Client: A phenylalanine sits on a strand in the middle of this site, with both hydrophobic and charged residues nearby. The target is a serine/threonine protein phosphatase from Actinomycetes, or possibly one domain of it.

Target sequence: MSIPSRADRPAPEDVFDHLRREDGEHVGYIEMTADGRFIPYDRLWVRRGGAMELDEAEAALDEVGLRFLAEDWLLQEADESAGEATWTRVRIREVHRDRVVVARAMEDLSANVAKAVDLVGGIELPLPTTRLRPAR

Starting minibinder, 70 residues: SRLARELLEFFRREFPEEFAEMDEEDLEIVRRQIAFNVEAGVLREPDESAAEYFESMLRFLRARREARRR

This is the structural model for those sequences.
Amino acid sequence: MSIPSRADRPAPEDVFDHLRREDGEHVGYIEMTADGRFIPYDRLWVRRGGAMELDEAEAALDEVGLRFLAEDWLLQEADESAGEATWTRVRIREVHRDRVVVARAMEDLSANVAKAVDLVGGIELPLPTTRLRPAR
Amino acid sequence: SRLARELLEFFRREFPEEFAEMDEEDLEIVRRQIAFNVEAGVLREPDESAAEYFESMLRFLRARREARRR
């Protein structure tokens, strides 16, 4: 099976890349609906609005841009014995169509871990994901 | 890929006037979408189904052009 992830992404044939006009950067995806309207998704496949006119969808994605690369995020760590999920501060290192690679921020690491690192080894997450949320 | 190149040539033959209207940004979108949909198994061969898919892409590109004229 070579089909990408089946999570909450729209069907591939209805979705088109949006390249930001000013620099050609791939800032998101636009789904064309059957009734001729458009739904914007950012590079993390987060829906950025309802069905709208194309220029509105493009503007929404241009506004989001790629600022997620410069932001801190919280990663939900795997099932711990605590009652609540543990959220670890991370940065996004790579974004692909079907996955994202994150790495722990230096400030969330103990001094011993920071000294040992090469903070190598990203954590891959399929997209879309509920395991990432903005640190704010 | 080889199939992506074959599909691009097929679309150029089937839709010559539409290709003539494309600027470089349009062509980049077309190349990316063909490559992605070949990898996803949506586009498999140059046939009527592929042509119908390309007509959807052309509608999207026309909508982009219209929006930019404002």

How do they meet?

Consultant: Every structure and outcome here is computed from modelled interfaces, and none is measured. That phenylalanine, target Phe16, touches Gln33 on the binder's third helix and Met57 and Phe60 on its fourth. The third helix also reaches target Pro12, Asp17 and Arg97, while the fourth covers a hydrophobic patch of target Ile30, Met32, Phe38 and Leu54.

Client: What does lysine in place of Arg59 do, on the binder's fourth helix?

Consultant: The candidate ranks about the same. Either side chain rests against target Met32, so the exchange preserves both contact and charge. The starting design remains the parent sequence, the best so far, on which the next swap is made.

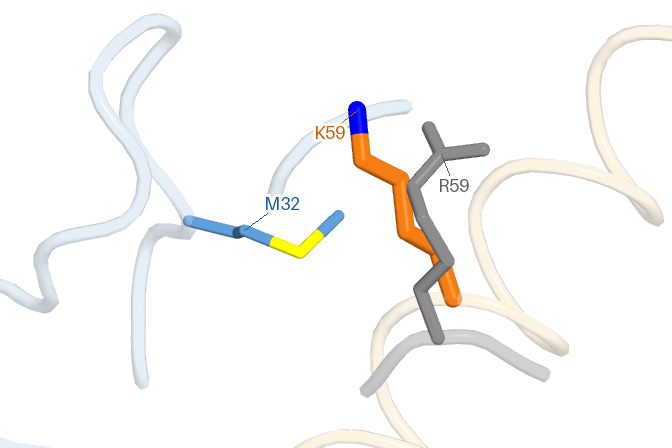
Lysine in place of Arg59 beside target Met32, with the old side chain gray, the new one orange and the target's residues blue. Throughout, dashed lines are the polar contacts of just the one model drawn; the text goes by what most predictions agree on, which may be fewer bonds.

Client: And isoleucine in place of Phe36, on the third helix, with tyrosine in place of Phe60?

Consultant: Predicted affinity increases, and this becomes the parent sequence. Binder Ile36 keeps target Arg97 but gives up Pro12. Binder Tyr60 stays on target Phe16, trading Ile30, Met32 and Phe38 for Leu54. Meanwhile, binder Arg32 leaves target His26 and settles against Asp17, and binder Arg64 loses its salt bridge to target Glu58. Tyrosine may suit the edge of a hydrophobic patch, but neither swap can be credited alone.

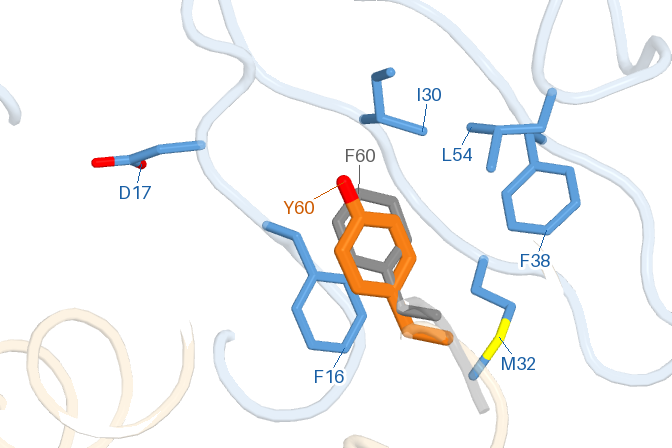
Tyrosine in place of Phe60, with target Phe16, Ile30, Met32, Phe38 and Leu54.

Client: How about leucine in place of Ala67, further along the fourth helix?

Consultant: The predicted effect is neutral. Alanine only grazes target Asp55, whereas leucine lies against Leu54 and Asp55, and binder Arg64 regains its bridge to target Glu58. The added contacts bring no evident benefit, so alanine stays.

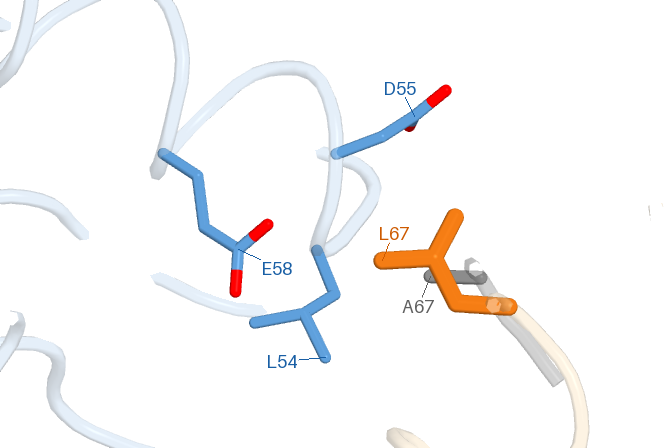
Leucine in place of Ala67, near target Leu54, Asp55 and Glu58.

Client: What about tyrosine in place of Arg32, together with glutamate in place of Arg68?

Consultant: The modelled interaction gets weaker. On the third helix, Tyr32 replaces a salt bridge to target Asp17 with a hydrogen bond. On the fourth, Glu68 turns a like-charge encounter with target Arg21 into a salt bridge. That looks attractive, so losing the charge pair at position 32 may be the cost, though either swap could contribute.

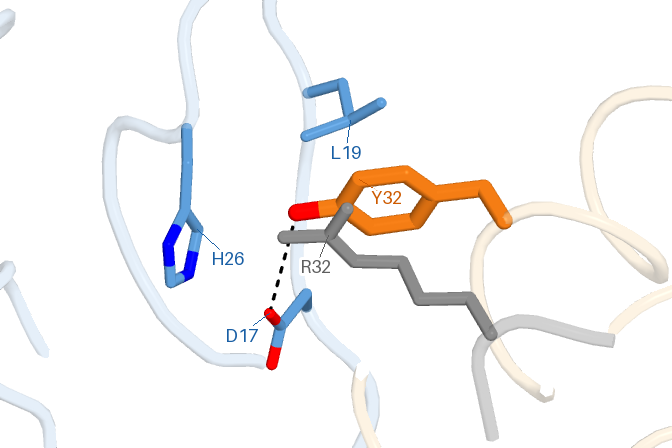
Tyrosine in place of Arg32, with target Asp17, Leu19 and His26.

Client: Suppose the binder has valine in place of Tyr60 and leucine in place of Arg64.

Consultant: It ranks far lower, and no reliable binding arrangement emerges. In the parent sequence, both residues touch target Leu54, and the tyrosine also meets target Phe16. Valine may be too short to stand in for the ring, but its effect cannot be separated from leucine's.

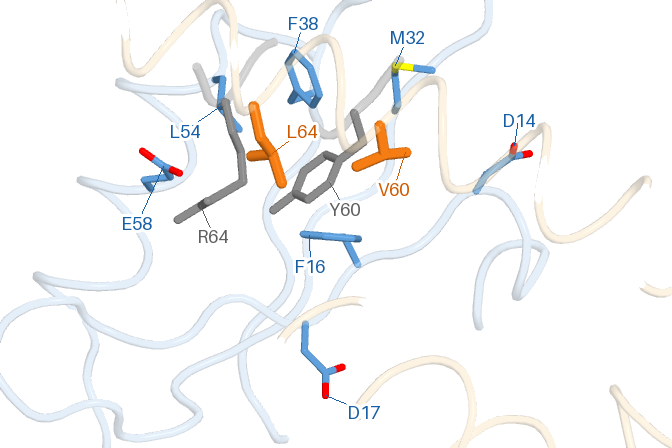
Valine in place of Tyr60 and leucine in place of Arg64, with target Phe16, Phe38, Leu54 and Glu58.

Client: What happens with valine in place of Arg59?

Consultant: Predicted affinity is essentially unchanged, and the swap is not kept. Valine still reaches target Met32, which suggests that this contact relies on the side chain's hydrocarbon portion and needs no positive charge.

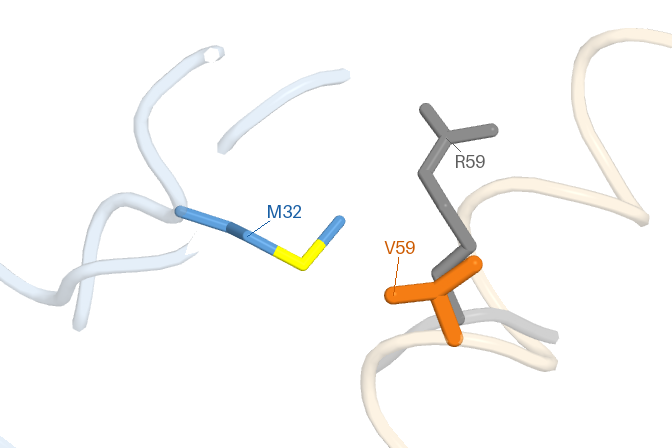
Valine in place of Arg59, beside target Met32.

Client: And lysine in place of Ile36, with arginine in place of Tyr60?

Consultant: The predicted effect is strongly negative, and the binder cannot be placed with confidence. In the parent's arrangement, lysine would bring a positive charge toward target Arg97, and arginine would bring another to the hydrophobic target residues Phe16 and Leu54. Either mismatch could be responsible.

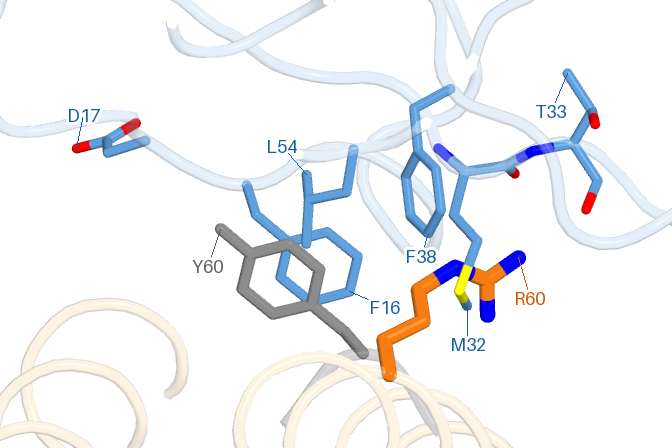
Arginine in place of Tyr60, overlaid on the parent's pose, with target Phe16, Met32, Phe38 and Leu54.

Client: How does lysine in place of Arg64 fare alongside threonine in place of Arg70?

Consultant: The ranking holds about level, so the parent sequence stays. Binder Lys64 keeps the contact with target Leu54 and forms a salt bridge to Glu58. At the binder's tip, Arg70 only brushes target Glu53 and Asp55, and threonine has no lasting contact. Again, a bridge to target Glu58 comes without a net gain.

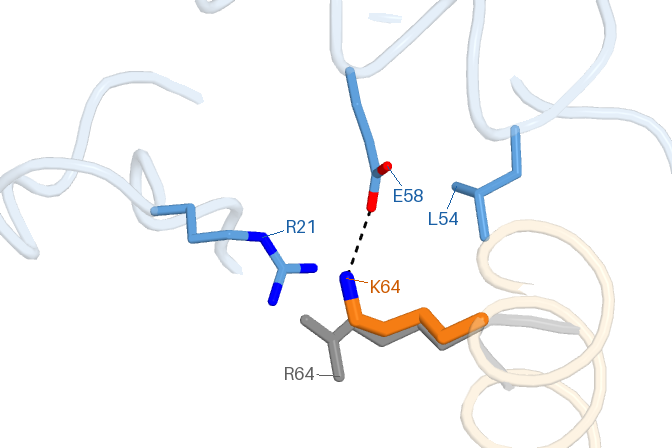
Lysine in place of Arg64, with target Arg21, Leu54 and Glu58.

Client: What of asparagine in place of Val42, in the loop between those helices?

Consultant: Predicted affinity decreases. Both side chains touch target Pro12, but a polar amide is probably a poorer partner than valine for proline's hydrocarbon ring.

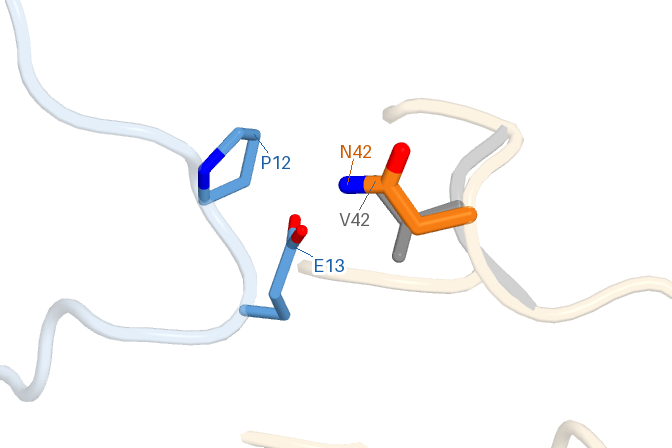
Asparagine in place of Val42, near target Pro12 and Glu13.

Client: And glycine in place of Arg68?

Consultant: This candidate ranks lower. The like-charge approach to target Arg21 disappears, and binder Glu25 and Arg64 gain salt bridges to target Arg21 and Glu58 respectively, so the contacts do not explain the result. Glycine's flexibility may loosen the end of the helix.

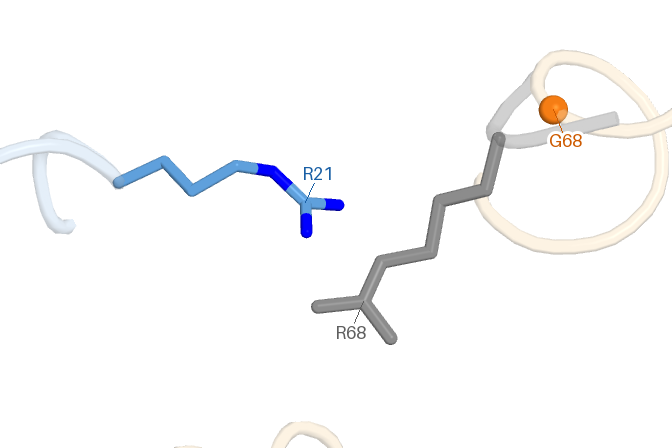
Glycine in place of Arg68, near target Arg21.

Client: What comes of tyrosine in place of Ile36 plus tryptophan in place of Arg59?

Consultant: The modelled interaction gets much weaker. Binder position 36 still meets target Arg97, and position 59 still meets target Met32, leaving no clear cause in the contacts. Tryptophan's bulk or tyrosine's hydroxyl may be hard to accommodate.

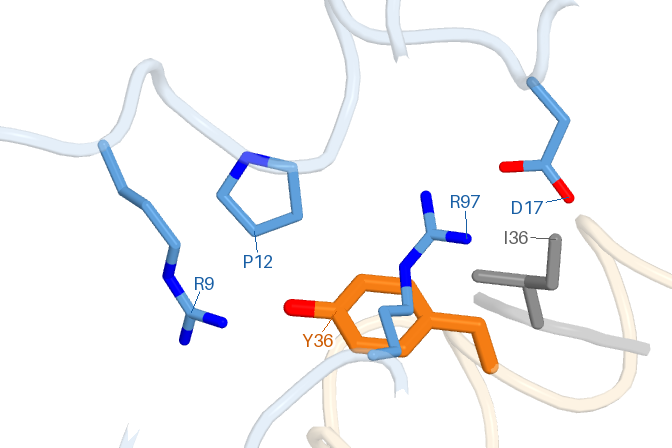
Tyrosine in place of Ile36, with target Arg9, Pro12, Asp17 and Arg97.

Client: How about serine in place of Asn37, on the third helix, and glycine in place of Arg59?

Consultant: Predicted affinity decreases sharply. Serine loses asparagine's light touch on target Pro12 and Glu13, and glycine leaves target Met32. Binder Val42 also comes off target Pro12, and binder Gln33 loses a hydrogen bond to the backbone of target Asp17. Lost packing and a glycine within a helix are both plausible causes.

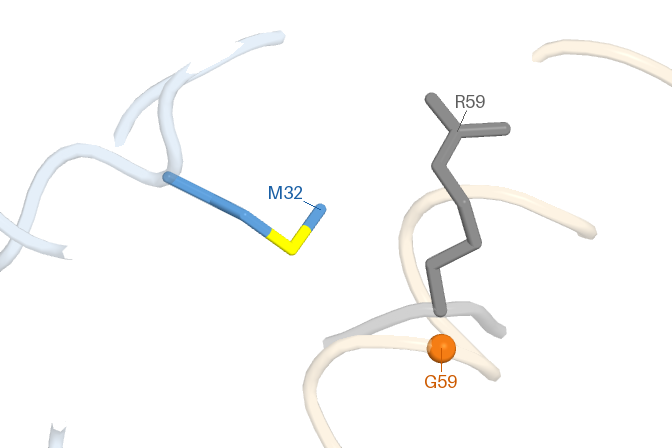
Glycine in place of Arg59, beside target Met32.

Client: What does alanine in place of Tyr53 do, on the fourth helix?

Consultant: The predicted effect is positive, and the swap joins Ile36 and Tyr60 in the parent sequence. Tyrosine leans on target Glu13, while alanine makes no persistent contact. However, binder Ala40 now reaches target Pro12 and binder Val42 reaches target Glu13, although binder Gln33 loses its bond to the backbone of target Asp17. Removing the ring may let the binder sit closer to this target loop.

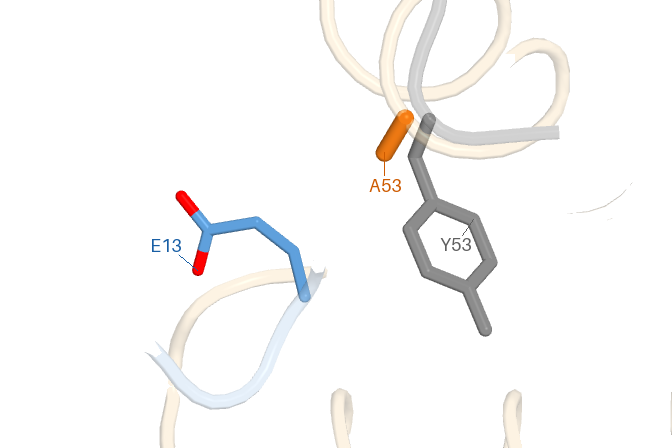
Alanine in place of Tyr53, near target Glu13.

Client: And serine in place of Ile36 with arginine in place of Ala40, both on the third helix?

Consultant: That pair ranks far lower. Serine exchanges packing against target Arg97 for a hydrogen bond to it. The new arginine loses alanine's contact with target Pro12 and lies against target Arg97, close to Arg9. Crowded positive charges and reduced hydrophobic contact could both hurt.

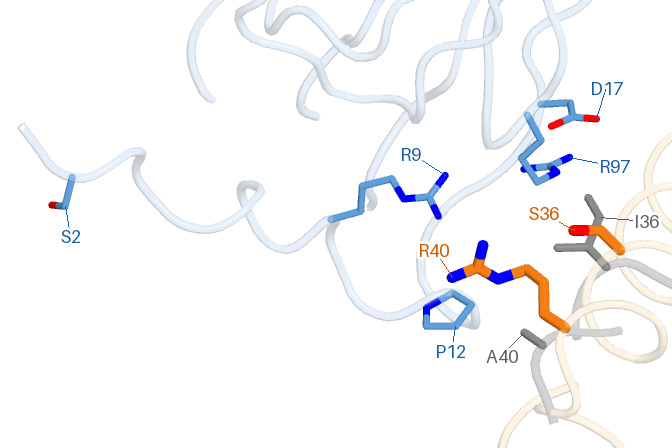
Arginine in place of Ala40 and serine in place of Ile36, with target Arg9, Pro12 and Arg97.

Client: What about phenylalanine in place of Ile36 and alanine in place of Met57?

Consultant: The modelled interaction gets stronger, and both swaps enter the parent sequence. The restored Phe36 spans target Pro12, Val15 and Arg97, where isoleucine meets only Arg97. Binder Ala57 still touches target Phe16, now joined by binder Ile29, and binder Gln33 moves its hydrogen bond from the backbone of target Val15 to that of Glu13. A broader ring at 36 and less bulk at 57 may fit together better, but their shares are unknown.

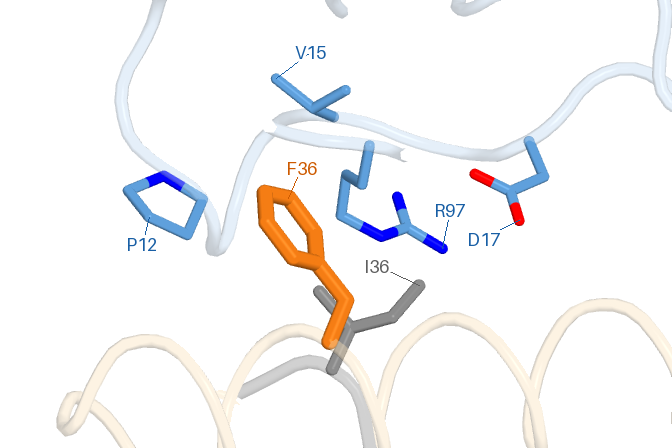
Phenylalanine in place of Ile36, with target Pro12, Val15, Asp17 and Arg97.

Client: Suppose it then has tyrosine in place of Ala57 and valine in place of Arg64.

Consultant: There is a large decrease in predicted affinity. Valine keeps the contact with target Leu54, but tyrosine hardly reaches target Phe16. The binder shifts, taking its Ile29 off target Phe16 and its Glu28 off target Leu19. The ring may not fit at position 57, though valine, a poor helix former, could also matter.

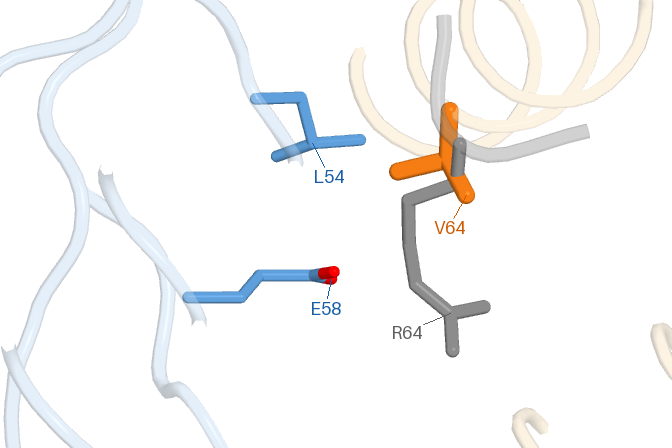
Valine in place of Arg64, with target Leu54 and Glu58.

Client: And lysine in place of Ile29, on the third helix, with histidine in place of Tyr60?

Consultant: The candidate ranks far lower, with no dependable placement on the target. Both original residues touch target Phe16, and in this parent sequence Tyr60 also covers target Ile30, Phe38 and Leu54. A charged chain and a smaller, more polar ring probably suit that surface poorly.

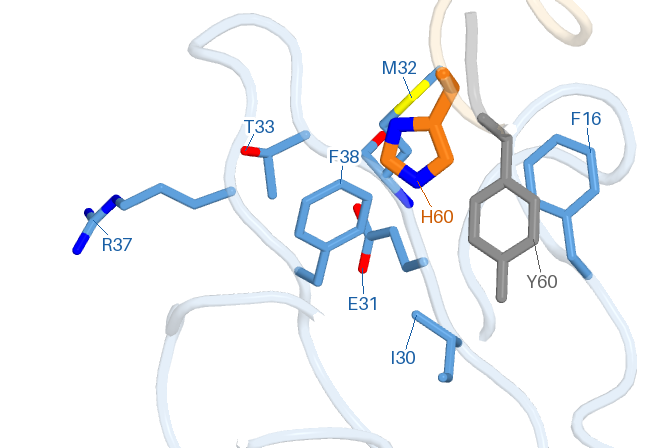
Histidine in place of Tyr60, overlaid on the parent's pose, with target Phe16, Ile30, Met32 and Phe38.

Client: What does leucine in place of Arg32 do?

Consultant: It makes the modelled interaction much weaker. Arginine lies along target Asp17 and Leu19 and forms a salt bridge with the aspartate. Leucine merely skims target Leu19 and Arg21, and the binder moves, pulling its Phe36 away from target Pro12. Because this swap comes alone, it suggests that arginine's reach and charge help hold the binder in position.

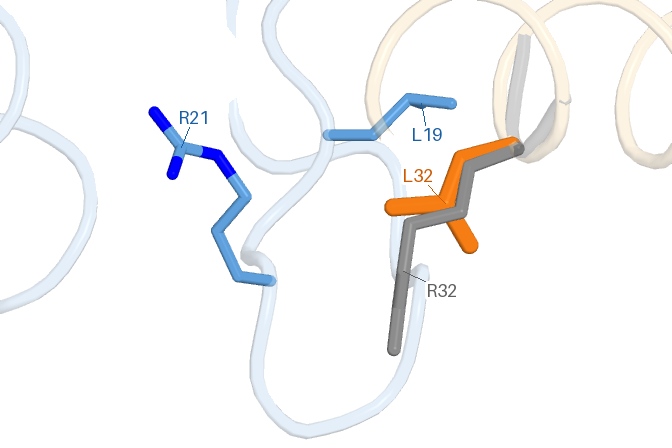
Leucine in place of Arg32, with the parent binder overlaid on the new pose, near target Leu19 and Arg21.

Client: How about glycine in place of Tyr60 and valine in place of Arg68?

Consultant: The predicted effect is strongly negative, and the bound arrangement becomes uncertain. Glycine removes the ring covering target Phe16, Ile30, Phe38 and Leu54, while valine removes a positive charge near target Arg21. The missing ring is the likelier cause, though neither swap is isolated.

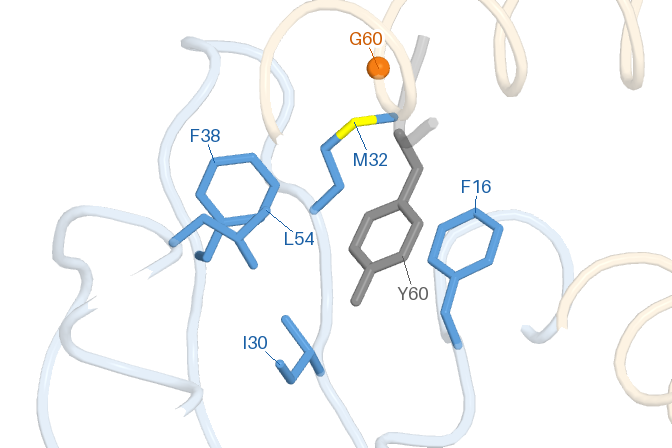
Glycine in place of Tyr60, overlaid on the parent's pose, with target Phe16, Ile30, Phe38 and Leu54.

Client: Which design comes out best overall?

Consultant: The one with alanine in place of Tyr53, alanine in place of Met57 and tyrosine in place of Phe60, with position 36 back at phenylalanine. It ranks far higher than the start, and its interface is confidently predicted.

Final sequence: SRLARELLEFFRREFPEEFAEMDEEDLEIVRRQIAFNVEAGVLREPDESAAEAFESALRYLRARREARRR

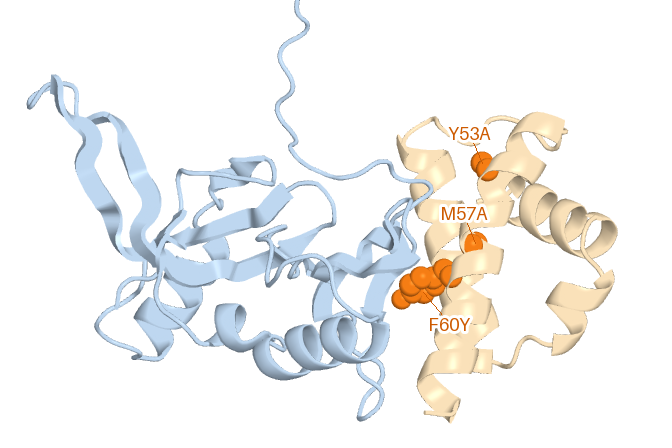
The whole final complex, with the target pale blue, the binder pale orange and side chains that differ from the start as orange spheres.

Client: So what does this target want from a binder?

Consultant: The predictions favor surrounding target Phe16 with binder Ile29, Gln33, a small residue at 57 and an aromatic ring at 60, where tyrosine extends over the neighboring hydrophobic patch. They favor arginine at 32, paired with target Asp17. Around target Pro12, they favor phenylalanine at 36, alanine at 40 and nonpolar valine at 42, with alanine at 53 apparently leaving room. Single swaps support the choices at 32, 42 and 53, while those at 29, 36, 40, 57 and 60 rest on paired swaps.

Binder position 59 accepts arginine, lysine or valine against target Met32, and a salt bridge to target Glu58 offers no evident advantage. The predictions argue against glycine in the fourth helix, small or charged residues at 60, an aromatic ring at 57, and added positive charge near target Arg9 and Arg97.